The starting design was a 70-residue minibinder that set its first and third helices against a phage protein from Alphaproteobacteria. No binding measurements enter this account; every structure and every outcome was computed.

Target sequence: MKAHEHVILEIARERERQIEGEGWTPEHDDEHVDGELAMAAATYAIHAAKGGAHQPGSRPLIWPWDVAWWKPKDPRRDLIRAAALIVAEIERLDRSKADAR

Starting binder: SPRDRRSSRLLDAAADNIHVYWGTGDQRALNEAERLKDLALRVAGPFRDPDLELDYLEVAIAISRIRKAQ

Both helices met the target loop running from Arg59 to Ile62. The binder's Ala15, Ile18 and Trp22 on helix 1, with Val59 and Ala62 on helix 3, gathered around the target's Leu61. Trp22 also lay against the target's Arg59, whose backbone formed a hydrogen bond with the binder's His19.

Along helix 3, the binder's Glu58 and Ile61 touched the target's Ile62, while Asp55 and Glu58 made salt bridges to Lys50 on a target helix. The binder's Arg65 hydrogen-bonded to the backbone of the target's Asp34 and rested against its Met39.

All mutations below were made in the binder. Each mutant was built from the parent, meaning the best design up to that point, and replaced it only if predicted to bind better.

Carrying Val59Leu and Arg65Tyr, the binder was predicted to be severely impaired in binding. Val59 had touched the target's Leu61, and Arg65 its Asp34 and Met39, but the mutant could not be placed with confidence. Tyrosine lacks arginine's charge and flexible reach toward a backbone carbonyl, a possible cause, though this pair could not separate the two mutations.

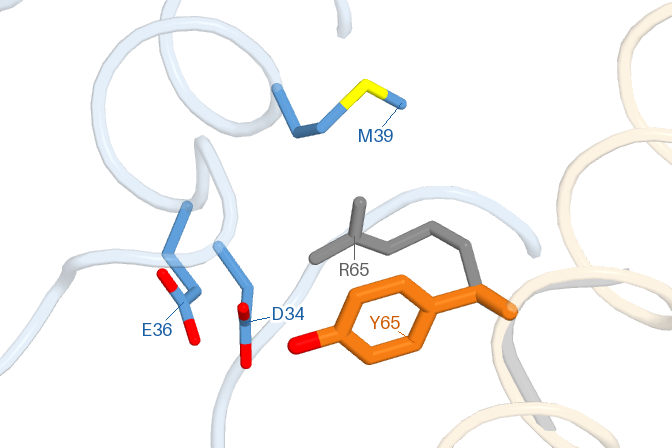
Arg65Tyr near the target's Asp34, Glu36 and Met39, with the mutant overlaid on the parent's pose; in close-ups the old side chain is gray, the new one orange and target residues blue. Each close-up shows one of several predicted models, with close polar atoms joined by dashes; the text counts only contacts that most of the models share.

The combination of Ile18Phe and Glu58Asp hurt predicted binding. No reliable arrangement emerged, so any explanation is tentative. Phenylalanine may have crowded the target's Leu61, where Ile18 had fitted, and aspartate, a carbon shorter than glutamate, may have struggled to reach the target's Lys50 and Ile62.

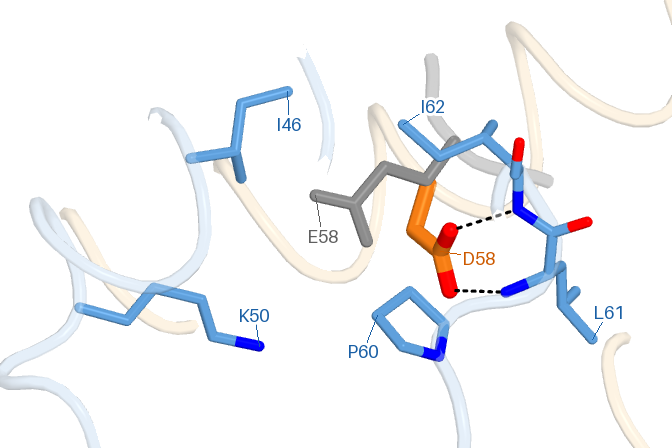
Glu58Asp with the target's Ile46, Lys50, Pro60, Leu61 and Ile62.

For the binder carrying Ala15Val and Glu58Lys, the modelled association was less favorable than the parent's. Val15 still touched the target's Leu61, and Lys58 lay along its Leu61 and Ile62. But the salt bridges from binder positions 55 and 58 to the target's Lys50 disappeared, as did Arg65's contact with the target's Met39. Putting a positive charge near another lysine plausibly unsettled helix 3.

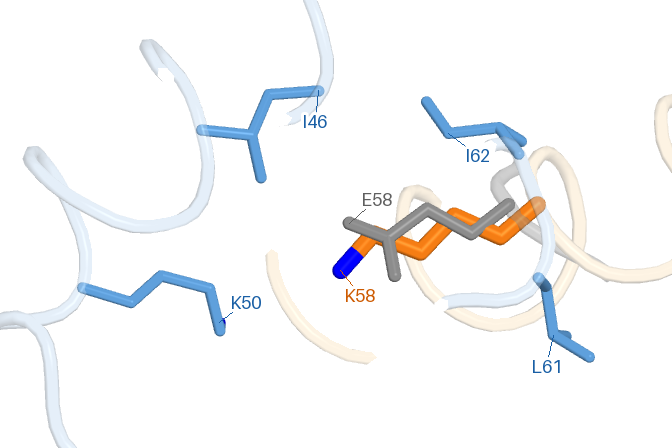
Glu58Lys with the target's Ile46, Lys50, Leu61 and Ile62.

Trp22Ile with Lys68Tyr gave what was probably a worse binder, according to the prediction. Its position on the target was uncertain. Lys68 had made no lasting contact, whereas Trp22 had covered the target's Arg59 and Leu61, so losing that broad ring seemed the likelier cause.

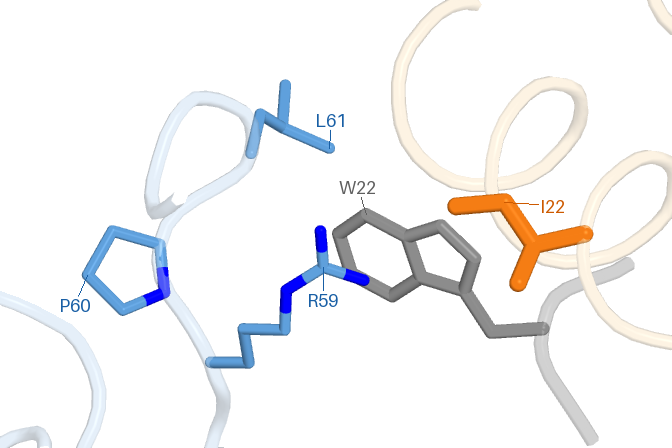
Trp22Ile beside the target's Arg59, Pro60 and Leu61.

All told, the Ala15Val and Asp55Gly mutant was expected to bind more weakly. Val15 kept alanine's contact with the target's Leu61, but glycine gave up the salt bridge to its Lys50. The binder's Leu54 gained a contact with the target's Ile46, while His19 lost its hydrogen bond to the target's Arg59. Glycine tends to loosen helices, which may have contributed alongside the missing polar contacts.

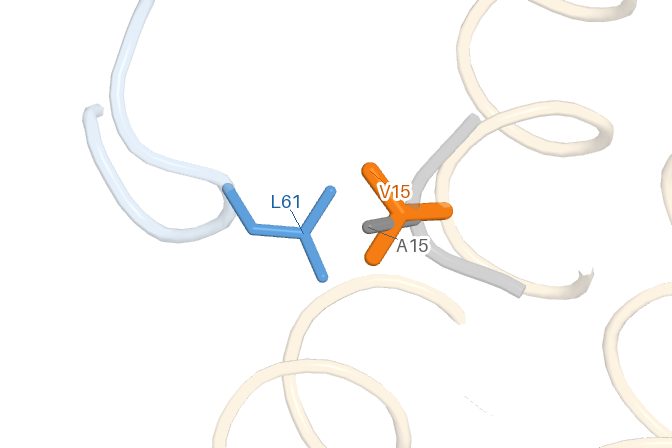
Ala15Val next to the target's Leu61.

Relative to the parent, Ala15Thr and Glu58Leu made a better predicted binder. Thr15 stayed against the target's Leu61. Leu58 surrendered glutamate's salt bridge to the target's Lys50, but touched Leu61 as well as Ile62 on the target loop. A nonpolar side chain of this shape may suit those two greasy neighbors better than a charged one, although neither mutation was tested alone. This mutant became the parent.

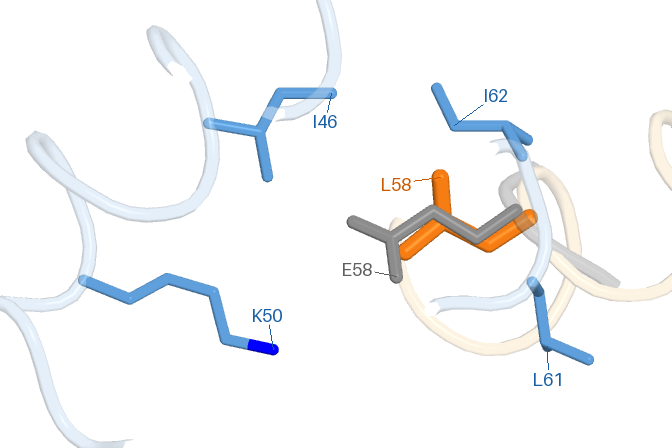
Glu58Leu with the target's Ile46, Lys50, Leu61 and Ile62.

With Thr15Phe and Ile61Phe, the binder's computed binding was greatly impaired. Thr15 had met the target's Leu61 and the binder's Ile61 had met the target's Ile62, but the mutant had no dependable placement. Two rigid rings may have been more than this close-fitting surface could accommodate.

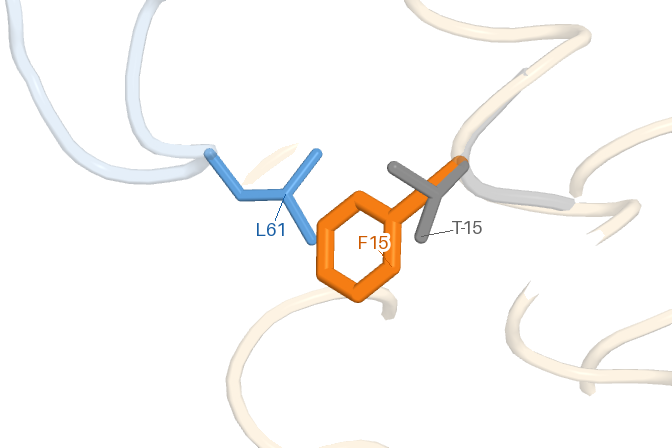
Thr15Phe beside the target's Leu61, with the mutant overlaid on the parent's pose.

The Arg3Asp and Ser7Ala changes were roughly neutral for predicted binding. Both lay early in helix 1, and neither position held a steady contact with the target before or after. That probably explains why even a charge reversal passed unnoticed. The parent was kept.

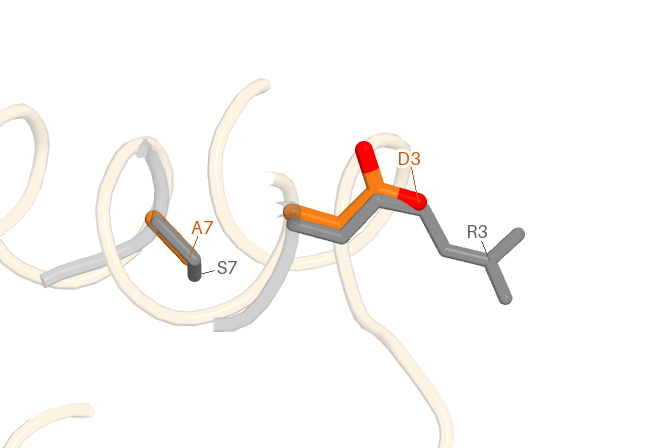
Arg3Asp and Ser7Ala, with no target residue near enough to be drawn.

With Thr15Ser and Trp22Arg in place, association was strongly disfavored in the prediction. The model found no convincing way to seat this mutant. Serine removed a methyl group near the target's Leu61, and arginine replaced the ring lying against the target's Arg59 with a like charge. Either could have weakened helix 1's hold.

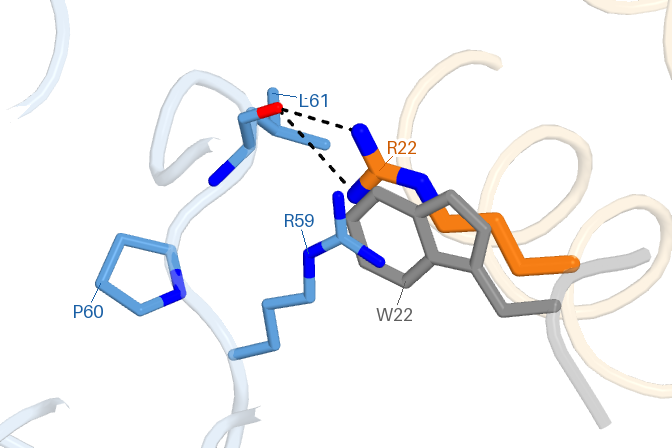
Trp22Arg beside the target's Arg59, Pro60 and Leu61.

Ser7Ala with Val59Leu produced a probably better binder, as computed. Ala7 remained out of contact, and Leu59 touched the target's Leu61 just as valine had. Since Ser7Ala had been part of a neutral pair, leucine was the likelier contributor, perhaps by filling the space more fully and favoring the helix. That also cast suspicion on Arg65Tyr in the first mutant, though the parent had differed. Both mutations were carried forward.

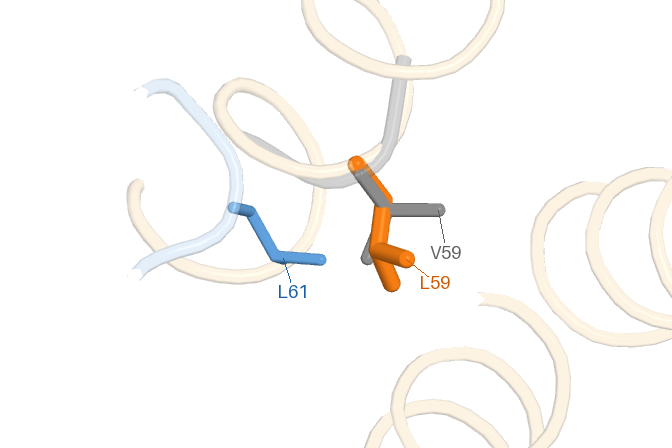
Val59Leu against the target's Leu61.

On balance, the Arg5Ala and Leu54Asp mutant was predicted to bind more strongly. Position 5 had no steady contact with either side chain. In the parent, Leu54 had leaned on the target's Lys50; aspartate preserved that contact and added a salt bridge. This charge pairing was the most plausible source of the gain, though Arg5Ala could have helped indirectly. The mutant took over as parent.

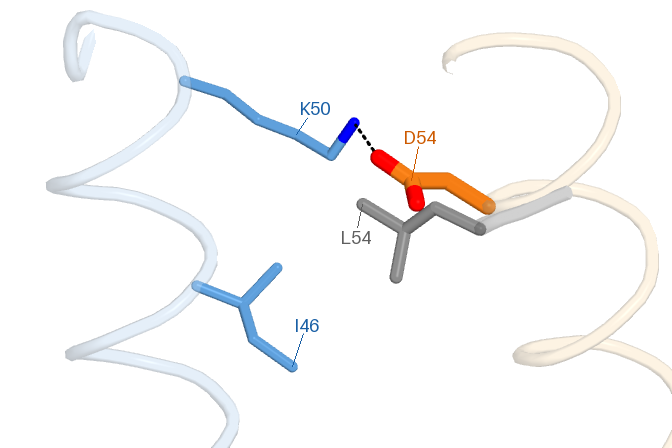
Leu54Asp with the target's Ile46 and Lys50.

Compared with this parent, Leu59Glu and Ile61Leu made a much poorer predicted binder. Glu59 still touched the target's Leu61, and the new leucine at binder position 61 reached the target's Met39 as well as Ile62. Meanwhile, the binder's Thr15 lost touch with the target's Leu61. Pressing a carboxylate into a nonpolar cluster costs it water, which probably outweighed any added contact.

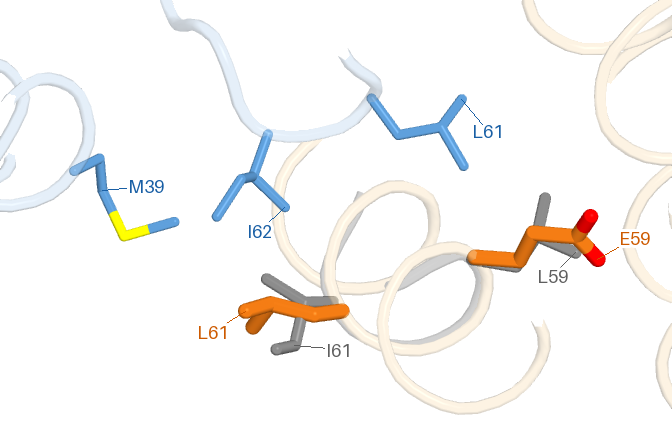
Ile61Leu and Leu59Glu with the target's Met39, Leu61 and Ile62.

Bearing Leu58Tyr and Arg65Gln, the binder was heavily impaired in modelled binding, and where it sat was unclear. Tyrosine may have been too bulky for leucine's spot against the target's Leu61 and Ile62. Glutamine can donate hydrogen bonds, but it is shorter than arginine and might have fallen short of the target's Asp34 backbone.

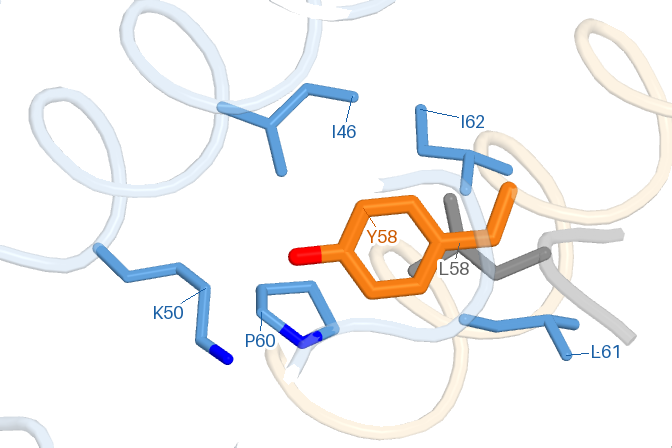
Leu58Tyr with the target's Ile46, Lys50, Pro60, Leu61 and Ile62.

Together, Trp22Leu and Asp54Trp badly hurt predicted binding. Leu22 only grazed the target's Arg59 and no longer reached its Leu61. Trp54 settled against the target's Ile46, giving up aspartate's contact and salt bridge with Lys50. The new nonpolar contact apparently could not make up for the losses on both helices.

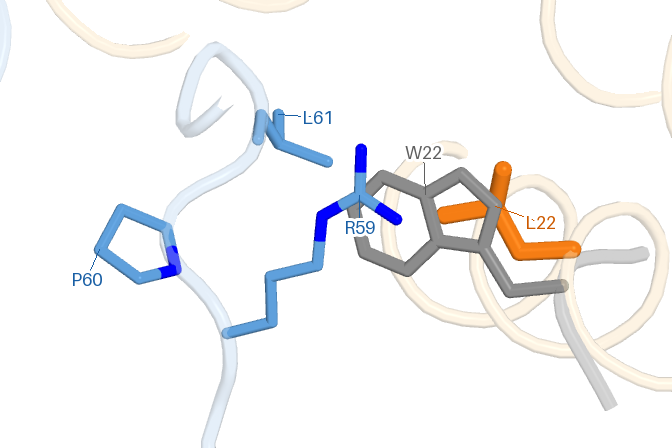
Trp22Leu beside the target's Arg59, Pro60 and Leu61.

For the mutant with Trp22Arg and Leu59Val, the computed association was far less favorable than the parent's. Arg22 hydrogen-bonded to the backbone of the target's Leu61, but lost tryptophan's packing against that residue and lay close to the target's Arg59, positive beside positive. Val59 maintained contact with the target's Leu61 using a smaller side chain. Repulsion and looser packing may both have counted.

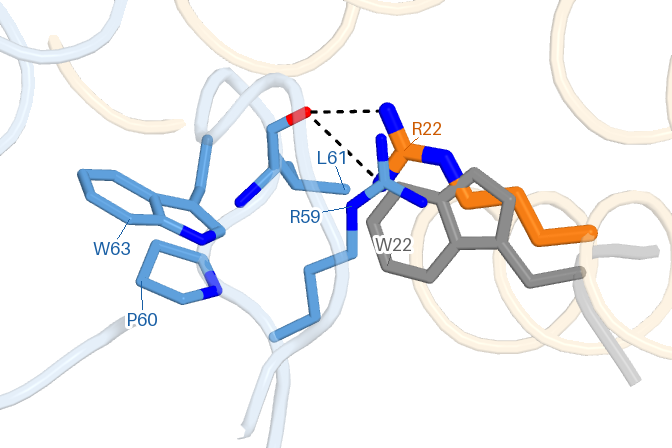
Trp22Arg with the target's Arg59, Pro60, Leu61 and Trp63.

Trp22Glu with Asp54Trp was, by prediction, probably a far worse binder. No trustworthy complex was obtained. Glutamate might in principle have paired with the target's Arg59, but it offered little to cover Leu61 on the same loop, and Trp54 could not form a salt bridge with the target's Lys50.

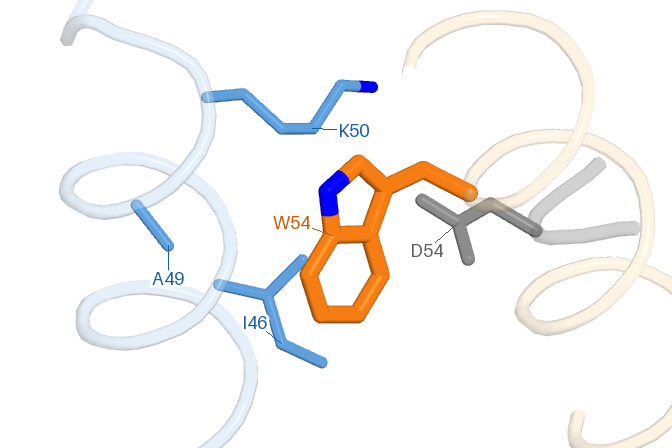
Asp54Trp with the target's Ile46, Ala49 and Lys50.

Overall, the Leu59Thr and Arg65Ile mutant was expected to bind much more weakly. Its placement was again doubtful. Threonine put a smaller, more polar group where leucine had met the target's Leu61. Isoleucine might have suited the target's Met39, but its side chain could not supply arginine's hydrogen bond to the target's Asp34.

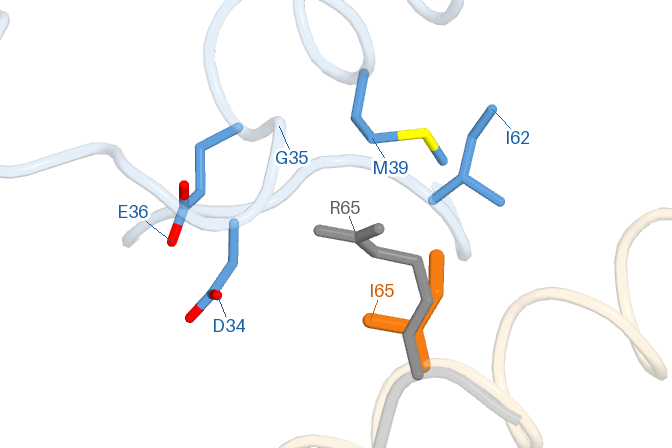
Arg65Ile near the target's Asp34, Gly35, Glu36, Met39 and Ile62, with the mutant overlaid on the parent's pose.

Next to the parent, Trp22Tyr and Leu58Val yielded a far poorer predicted binder. Tyr22 retained contact with the target's Arg59 and Leu61 and added a hydrogen bond to the latter's backbone, while the binder's His19 also gained contact with that leucine. However, Val58 no longer reached the target's Ile62, and Asp54 stopped resting against the target's Lys50. Poorer seating of helix 3 was one possibility, but the contacts did not fully explain so large a drop.

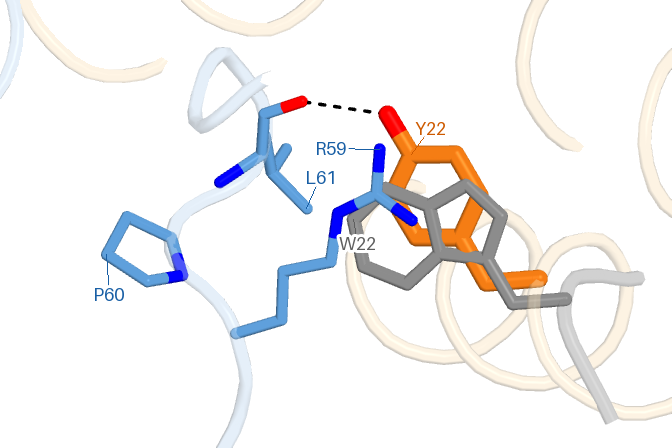
Trp22Tyr beside the target's Arg59, Pro60 and Leu61.

Carrying Asp54Leu and Leu59Val, the binder was sharply impaired in predicted binding. Both mutations restored starting residues. Leu54 still touched the target's Lys50, now without a salt bridge, and Val59 still touched the target's Leu61. Because Ala5 and Ala7 stayed in place, this reversal supported the idea that Asp54 and Leu59 had driven the earlier gains, without showing how much each gave.

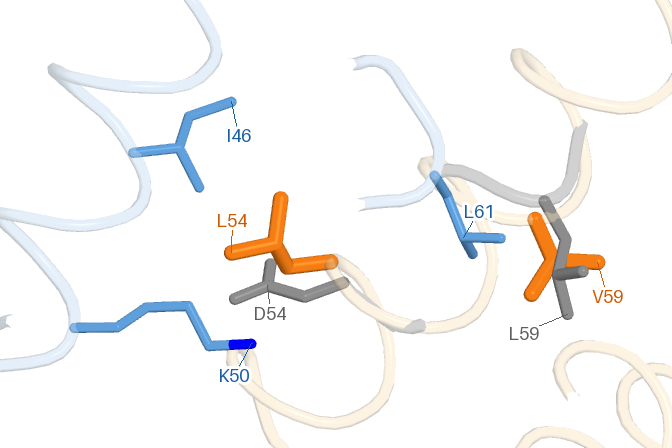
Asp54Leu and Leu59Val with the target's Ile46, Lys50 and Leu61.

The best design overall was therefore the parent that emerged from Arg5Ala and Leu54Asp, which also carried Ser7Ala, Ala15Thr, Glu58Leu and Val59Leu. It had a confidently modelled interface and was predicted to bind far better than the starting design.

Final binder: SPRDARASRLLDAATDNIHVYWGTGDQRALNEAERLKDLALRVAGPFRDPDLEDDYLLLAIAISRIRKAQ

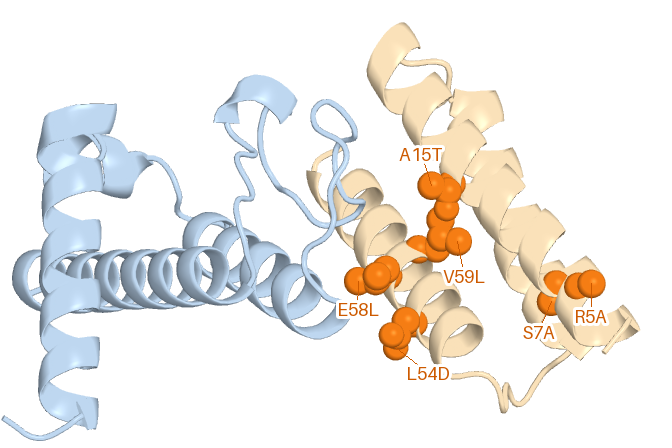
The whole final complex, with the target pale blue, the binder pale orange and side chains that differ from the start shown as orange spheres.

For this target, the predictions favored a snug, largely nonpolar cradle around its Leu61, built from the binder's Thr15, Ile18, Trp22, Leu58, Leu59 and Ala62. Leucine was the preferred side chain at both 58 and 59, and the binder's Leu58 and Ile61 extended the cover to the target's Ile62. Position 22 appeared to need tryptophan's broad ring across the target's Arg59 and Leu61. Every mutant that replaced it fared worse, though each carried a second mutation.

Around that core, the predictions favored well-placed polar partners: aspartate at binder position 54 for the target's Lys50, His19 for the backbone of its Arg59, and the long Arg65 for its Asp34 backbone and Met39. In the final model, Asp54 supplied the salt bridge to the target's Lys50, which Asp55 no longer made.

With the same caution about paired mutations, the predictions argued against new aromatic rings at binder positions 15, 18, 54, 58, 61 and 65, against smaller or charged replacements for the leucines at 58 and 59, and against positive charges beside the target's Lys50 or Arg59. An extra contact or hydrogen bond offered no assurance of better predicted binding when it came at the expense of the fit around the target's Leu61 and Ile62.